Editing a nanobody against a Liberibacter response regulator

An exposed phenylalanine on a helix is the most distinctive residue of this site on the target, a two-component response regulator protein from Liberibacter. The binder is a nanobody, numbered sequentially along its chain rather than by an antibody scheme. All structures and changes in binding here come from computation, not measurement.

Target sequence: MPRLLLIDPSNIIRKVGRKLFSDFGFIAFDFSNLYDARKFFIEEPLPDYIIIDESIEGVLEFIADVRKMPLGANVFIYYLLVEVDFEKMIAGAKAGANSFLLKPFNRETLKFAMKTIPQMQQL

Starting nanobody: QVQLVETGGGLVQPGGSLRLSCAASGFTFRNAHMGWARQVPGKGLEWVSYIAANGKAFYQSSVKGRFTISRDNAKSTVYLQMNSLKPEDTAVYYCARILILIALGVVDLIMDYWGQGTQVTVSS

Backbone model:
């Protein structure tokens, strides 16, 4: 079963995410901050997916650090945005994000995202 | 029909400079995000620089401080000023239009059109 890590400061986003990811058959973990997420990587293998909020202080460095880890190139990273923002999207992509999701996301968003992953690697 | 035409490539010695131009037509240029990518022999295609419709510029770390992207909306033209050129900058340089696609909350950045490319060769 694919493993997914959600990092978002919003309790509501994490609660909705846990329900949705469980329904899609993911083994999901969630954190409100990068400190707990980094501690998770000390004891656990990298997830297959990371969904991470753009507003978190240090988020770009965190993404870049994941890309430097063994097998870190295989992690598919979604960068969460409140709205379309070219500057934030370029910053996320430069750090190593594969794709972007708008908040709030729902079941149809995840269903569509899972079908389109290969096409987004061309940017 | 969208057209992008790159010019300004050539042979230059290490440490030299070149200015690439990209003439755009067939779309509302002032509303478009634009960029440069390059095909390095043996490494595939890589992005070099992006410029937003509002003029904000972004650079790959390997070219930051040496390259400057700019736009002239009156001439529908994107420029790439390349200074302090190195042998590893040798590539075919492509100008591209960048489209933002949104579907069901998933957002993509794609290069939906690009030109024929212009060769830049940095060699002694």
């Amino acid at each position: 079963m694919p493993r997914l890590l959600l990092i978002d400061p919003s309790n509501i986003i994490r609660k909705v995410g846990r329900k949705l990811f469980s329904d899609f058959g993911f083994i999901a973990f969630d954190f409100s901050n990068l400190y707990d997420a980094r501690k998770f990587f000390i004891e656990e293998p990298l997830p297959d997916y990371i969904i991470i909020d753009e507003s978190i202080e240090g988020v770009l460095e965190f993404i870049a650090d994941v890309r430097k880890m063994p097998l870190g190139a295989n992690v598919f990273i979604y960068y969460l945005l409140v709205e379309v923002d070219f500057e934030k999207m370029i910053a996320g992509a430069k750090a190593g994000a594969n794709s972007f999701l708008l908040k709030p996301f729902n079941r149809e968003t995840l269903k569509f995202a899972m079908k389109t992953i290969p096409q987004m690697q061309q940017l | 029909q969208v057209q992008l035409v790159e010019t300004g490539g050539g042979l230059v010695q290490p440490g030299g400079s070149l200015r690439l131009s990209c003439a755009a037509s067939g779309f509302t240029f002032r509303n478009a995000h634009m960029g440069w990518a390059r095909q390095v022999p043996g490494k595939g295609l890589e992005w070099v620089s992006y410029i937003a419709a509002n003029g904000k510029a972004f650079y790959q770390s390997s070219v930051k401080g040496r390259f400057t992207i700019s736009r002239d909306n009156a001439k529908s033209t994107v420029y790439l000023q390349m200074n302090s050129l190195k042998p590893e900058d040798t590539a075919v340089y492509y100008c591209a239009r960048i489209l933002i696609l949104i579907a069901l909350g998933v957002v993509d950045l794609i290069m939906d059109y690009w030109g024929q490319g212009t060769q830049v060769t940095v060699s002694s």

That phenylalanine, target F86, starts out surrounded by binder H33 from CDR1, Y50, A52 and F58 from CDR2, and I98, I100 and L109 from CDR3. CDR3 also pairs its backbone with a target strand at F100 and L102 and reaches target F112 on another helix. Each variant is compared with the parent sequence, meaning the best design so far.

The first variant combines A103T, D108E and L109P in CDR3 and scores above the starting design. Binder T103 touches target F112 as alanine did, while binder E108 loses the aspartate's contact with target M120. Leucine 109 lay against target F86, M89, I90 and L123; proline meets M89 and F100. Proline may stiffen the loop in a useful shape, but no edit can be credited alone. All three are carried forward.

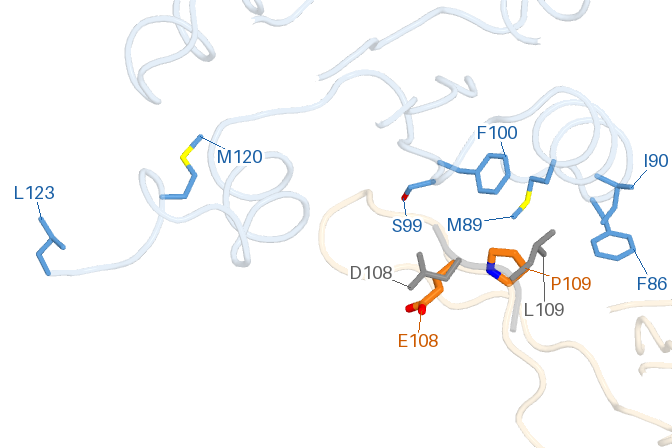
L109P and D108E near target F86, M89, F100 and M120, with old side chains gray, new ones orange and target residues blue. The close-ups each come from a single predicted structure, whose polar contacts are dashed; a bond that most other predictions lack is treated as absent in the text.

F58W in CDR2 with G105W in CDR3 is predicted to be strongly deleterious. In the parent sequence, F58 rests on target E87 and I90, and G105 forms a backbone hydrogen bond with target L102. The variant cannot be placed reliably on the target. Tryptophan may be too bulky where glycine approaches the strand, though either edit could be responsible. Neither is kept.

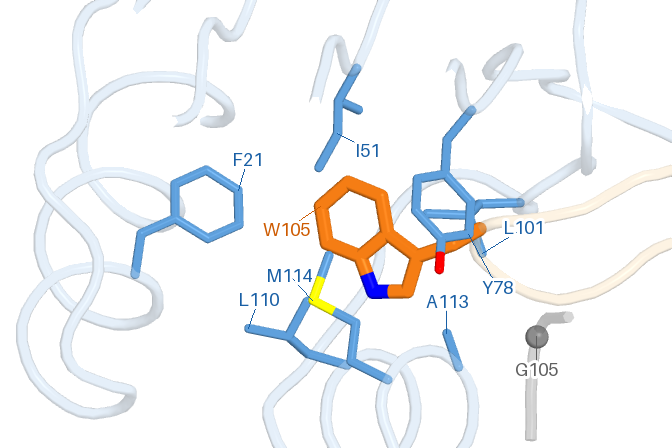
G105W overlaid on the earlier pose, near target L101, L110, A113 and M114.

H33M in CDR1 and I98P in CDR3 together score far below the parent sequence and are discarded. Both original side chains touch target F86, and the variant has no dependable binding geometry. Proline removes a backbone hydrogen-bond donor and may distort the base of CDR3, while methionine replaces a flat ring with a flexible chain.

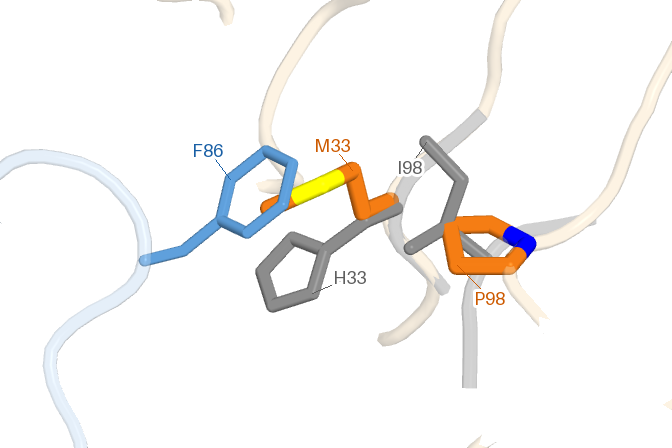
H33M and I98P overlaid on the earlier pose, beside target F86.

The single CDR3 edit I102L is expected to reduce affinity. The binder's isoleucine spans target V84 and L102, whereas leucine reaches only the latter. These side chains are equal in size and similarly hydrophobic, so the position of the branch probably matters. Isoleucine stays.

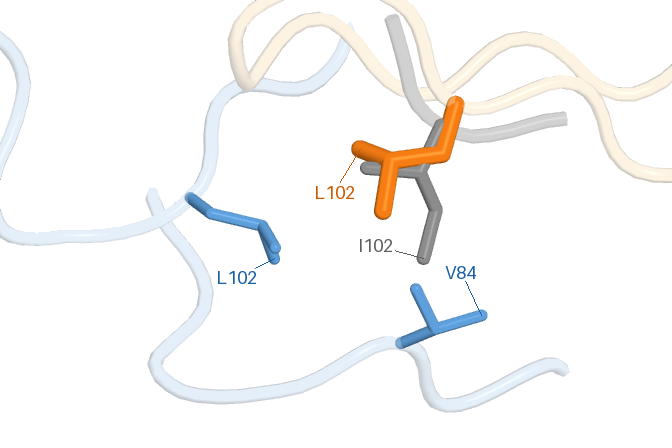
Binder edit I102L beside target V84 and L102.

Pairing A52L in CDR2 with L104Y in CDR3 is predicted to destabilize the complex. Binder L52 presses on target F86, which alanine only grazed, and Y104 retains leucine's contacts with target E108 and F112 and its backbone hydrogen bond to T109. Elsewhere, binder W47 gains target I90, but binder K56 loses its salt bridge to target E87 and binder I102 leaves target V84. The added bulk may unsettle neighboring contacts. Both edits are dropped.

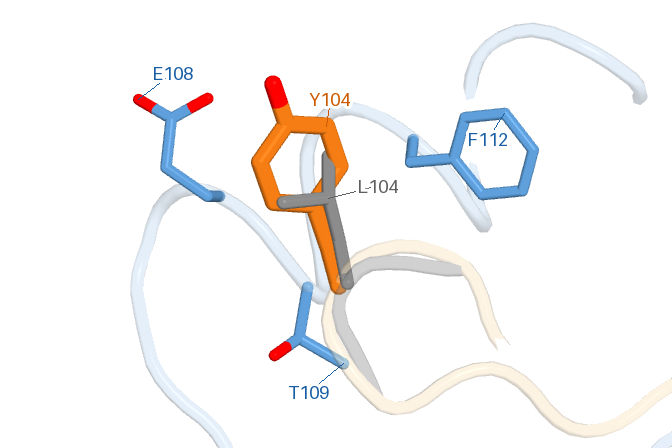
L104Y beside target E108, T109 and F112.

N54S in CDR2 with V107L in CDR3 is predicted to be beneficial. Asparagine 54 had no lasting partner, whereas serine hydrogen-bonds to target E87. Binder L107 keeps valine's contacts with target V84, M89, F100 and L102, including the backbone bond to F100. Binder A52 also meets target E87, although the K56 salt bridge and some CDR3 packing disappear. The new hydrogen bond, a fuller hydrophobic fit, or both could explain the gain. Both edits join the parent sequence.

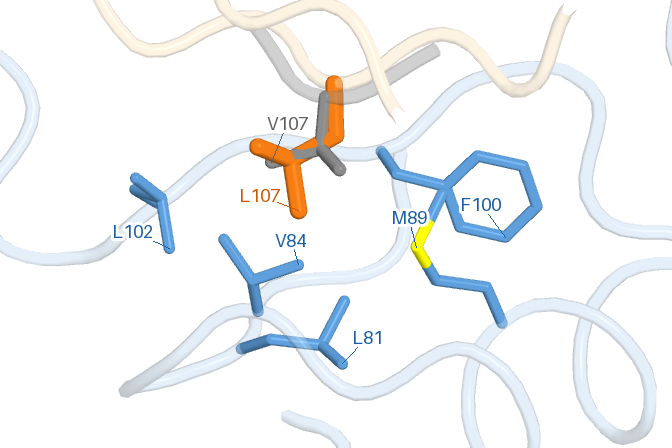
V107L among target V84, M89, F100 and L102.

A variant carrying H33N in CDR1 and I98V and I102N in CDR3 is predicted to be severely damaging. Binder N33 and V98 still touch target F86, but N102 gives up target V84 and only brushes target L102, and the nanobody shifts on the site. Smaller or more polar side chains probably cover this nonpolar surface less well. The parent sequence stands.

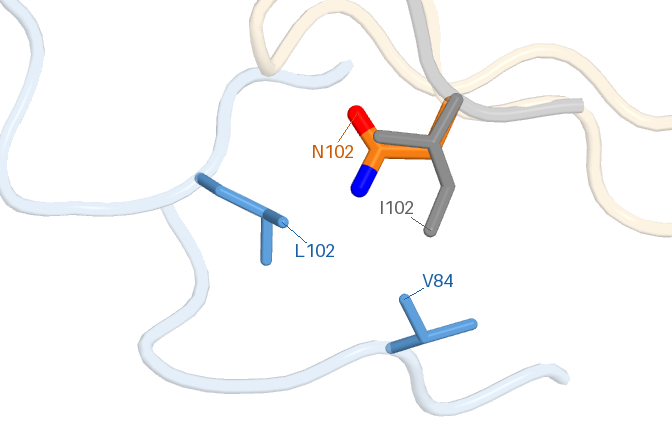
I102N beside target V84 and L102.

The CDR3 combination G105N, L107W and P109I scores far below the parent sequence and is set aside. Before the edits, G105 and L107 make the backbone bonds to the target strand, and P109 touches target M89, M120 and L123. Afterward, no trustworthy arrangement emerges. Every replacement is larger, so crowding along the paired strand is a plausible cause.

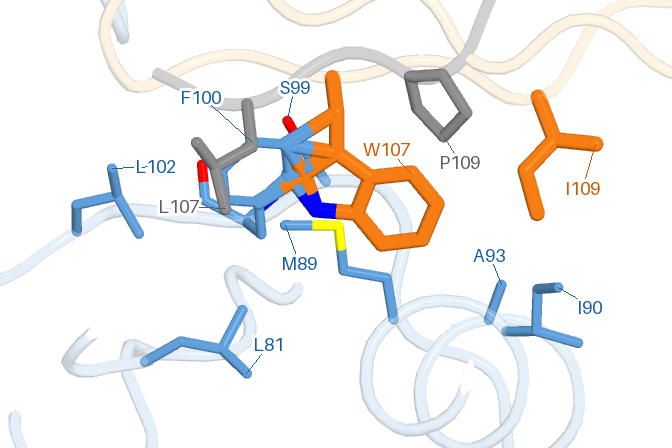
L107W and P109I near target M89, I90, F100 and L102.

K56L, alone in CDR2, is expected to enhance affinity. Lysine lay against target E87, by now without a salt bridge; leucine touches both E87 and I90. Binder F58 also trades target E87 for A93 and M120, while binder Y50 leaves target I90. A nonpolar side chain seems to suit this helix face, perhaps because it covers I90 without burying a charge. The edit is retained.

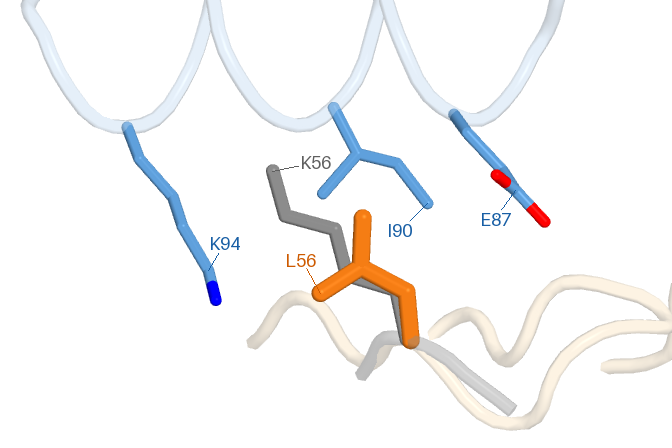
K56L near target E87, I90 and K94, with the old binder overlaid on the new pose.

The nearby CDR2 edit F58L is predicted to stabilize the complex. Leucine preserves the ring's contacts with target I90, A93, K94 and M120 and adds Q122. Binder W47 and P109 now touch target Q119, and binder Y50 hydrogen-bonds to its backbone, although binder L107 loses target V84. The smaller side chain may let the target's C-terminal segment settle closer. L58 is carried forward.

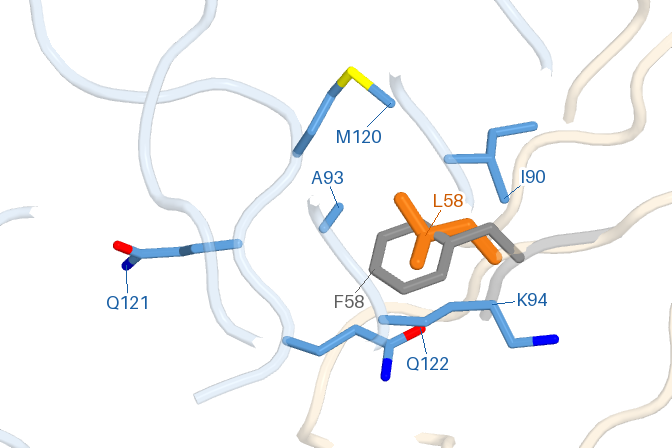
F58L among target I90, A93, K94, M120 and Q122.

I100T in CDR3 is predicted to be highly deleterious. Isoleucine sits against target V84, F86 and M89; with threonine, the nanobody has no reliable placement. Threonine is also branched at its beta carbon, but it is smaller and carries a hydroxyl, which probably finds no partner in this hydrophobic patch. The edit is rejected.

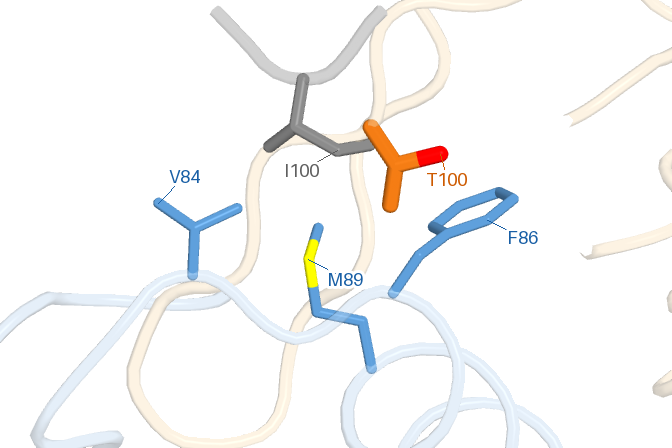
I100T overlaid on the earlier pose, near target V84, F86 and M89.

L56M in CDR2 with I100V in CDR3 is predicted to be neutral. Methionine maintains the contacts with target E87 and I90, and valine those with target V84, F86 and M89. Valine is close to threonine in shape, which suggests that polarity, more than size, was threonine's problem, although M56 could mask a small cost. The parent sequence is unchanged.

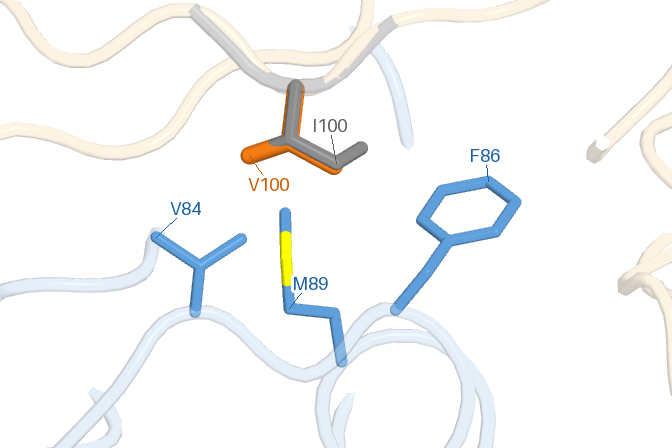
I100V beside target V84, F86 and M89.

Combining A57Y in CDR2 with L107R in CDR3 is expected to reduce affinity sharply. Alanine only skimmed target I90 and K94, while leucine nestled against target M89, F100 and L102. The variant yields no convincing complex. Burying arginine's charge among nonpolar residues is a likely penalty, though tyrosine's share is unknown. Neither edit is adopted.

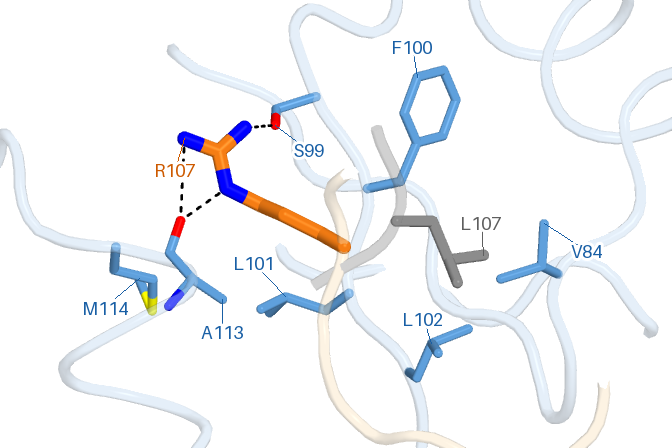
L107R near target V84, F100, L101 and L102.

I98L, at the base of CDR3, is predicted to be tolerated, scoring about level with the parent sequence. Leucine touches target F86 as isoleucine did, and framework residue W47 of the binder loses a hydrogen bond to the backbone of target Q119 at no evident cost. Branching appears to matter less here than at binder position 102. I98 remains.

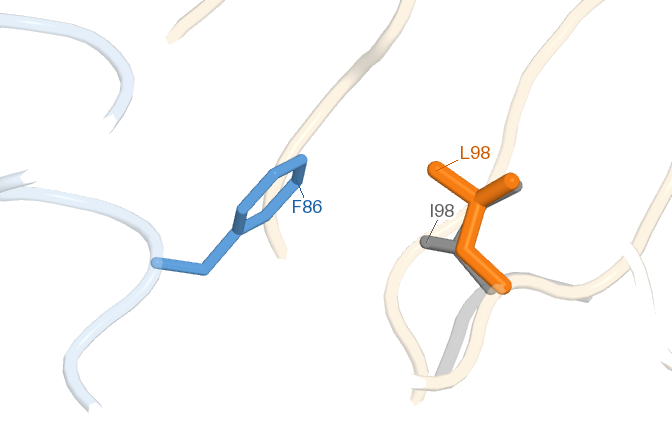
I98L beside target F86.

Together, I100M, I102E and T103V in CDR3 are predicted to destabilize the complex greatly. Binder M100 still meets target V84, F86 and M89, and V103 still meets target F112. Binder E102 keeps target L102 but loses V84, while binder W47 and Y50 exchange their hydrogen bonds to target Q119 for packing elsewhere. A carboxylate on a hydrophobic patch may be costly, but its effect is not isolated. None is kept.

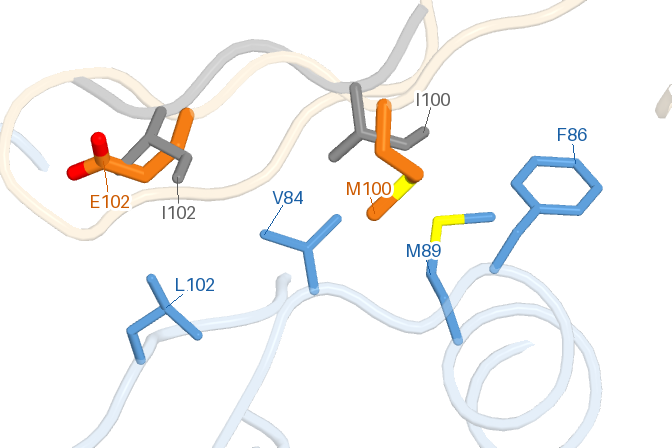
I100M and I102E near target V84, F86, M89 and L102.

V106I in CDR3 scores below the parent sequence. Both side chains touch target L101, F112 and A113, so the local contacts do not explain the result. Farther away, binder L107 regains target V84, but binder W47 parts from target Q119 and M120. The extra carbon may nudge the nanobody out of a close fit. Valine is retained.

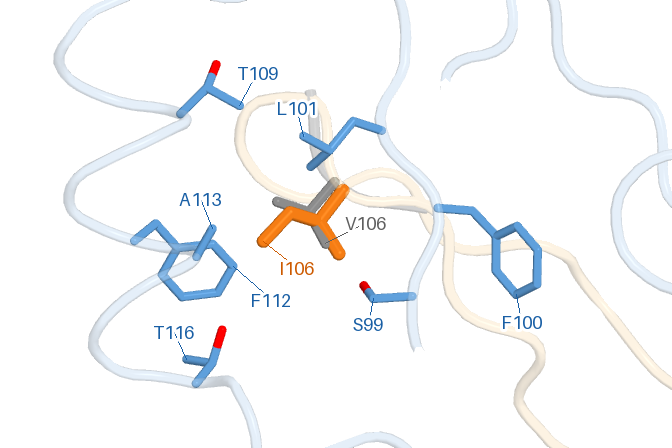
V106I among target L101, F112 and A113.

The best design overall is the one completed by F58L, carrying N54S, K56L, F58L, A103T, V107L, D108E and L109P. It scores far above the starting nanobody, and its interface is predicted with confidence.

Final nanobody: QVQLVETGGGLVQPGGSLRLSCAASGFTFRNAHMGWARQVPGKGLEWVSYIAASGLALYQSSVKGRFTISRDNAKSTVYLQMNSLKPEDTAVYYCARILILITLGVLEPIMDYWGQGTQVTVSS

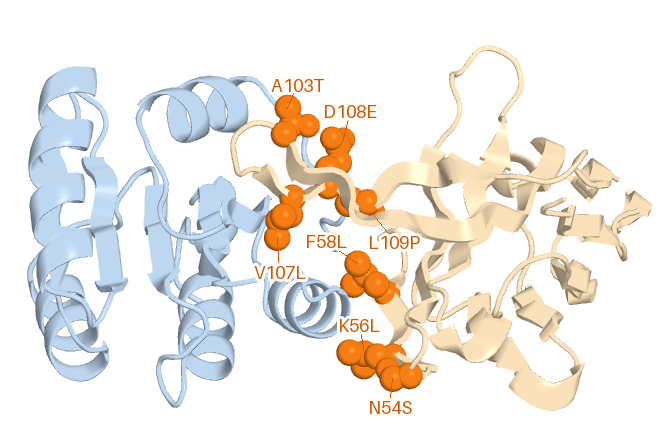
The final complex, with the target pale blue, the binder pale orange and side chains that differ from the start as orange spheres.

Against this target, the predictions favor a closely fitted hydrophobic CDR3 that pairs with the target strand through binder G105 and L107. Valine is preferred to isoleucine between them, facing target L101, F112 and A113. Around target V84 and F86, binder H33 is joined by aliphatic side chains: isoleucine or leucine at 98, isoleucine or probably valine at 100, and isoleucine at 102. In CDR2, the favored choices are leucine or perhaps methionine at 56, and leucine at 58, all covering target I90. Binder S54, which hydrogen-bonds to target E87, is supported only in combination, as are T103, L107, E108 and P109.

The predictions argue against a polar side chain at binder position 100 and against edits that pull position 102 away from target V84. With less certainty, because the edits came in groups, they also disfavor charge at 102 or 107, proline at 98, replacing G105, and tryptophan at 107. Hydrophobic character alone is not enough: the favored side chains also match the shape of the surface.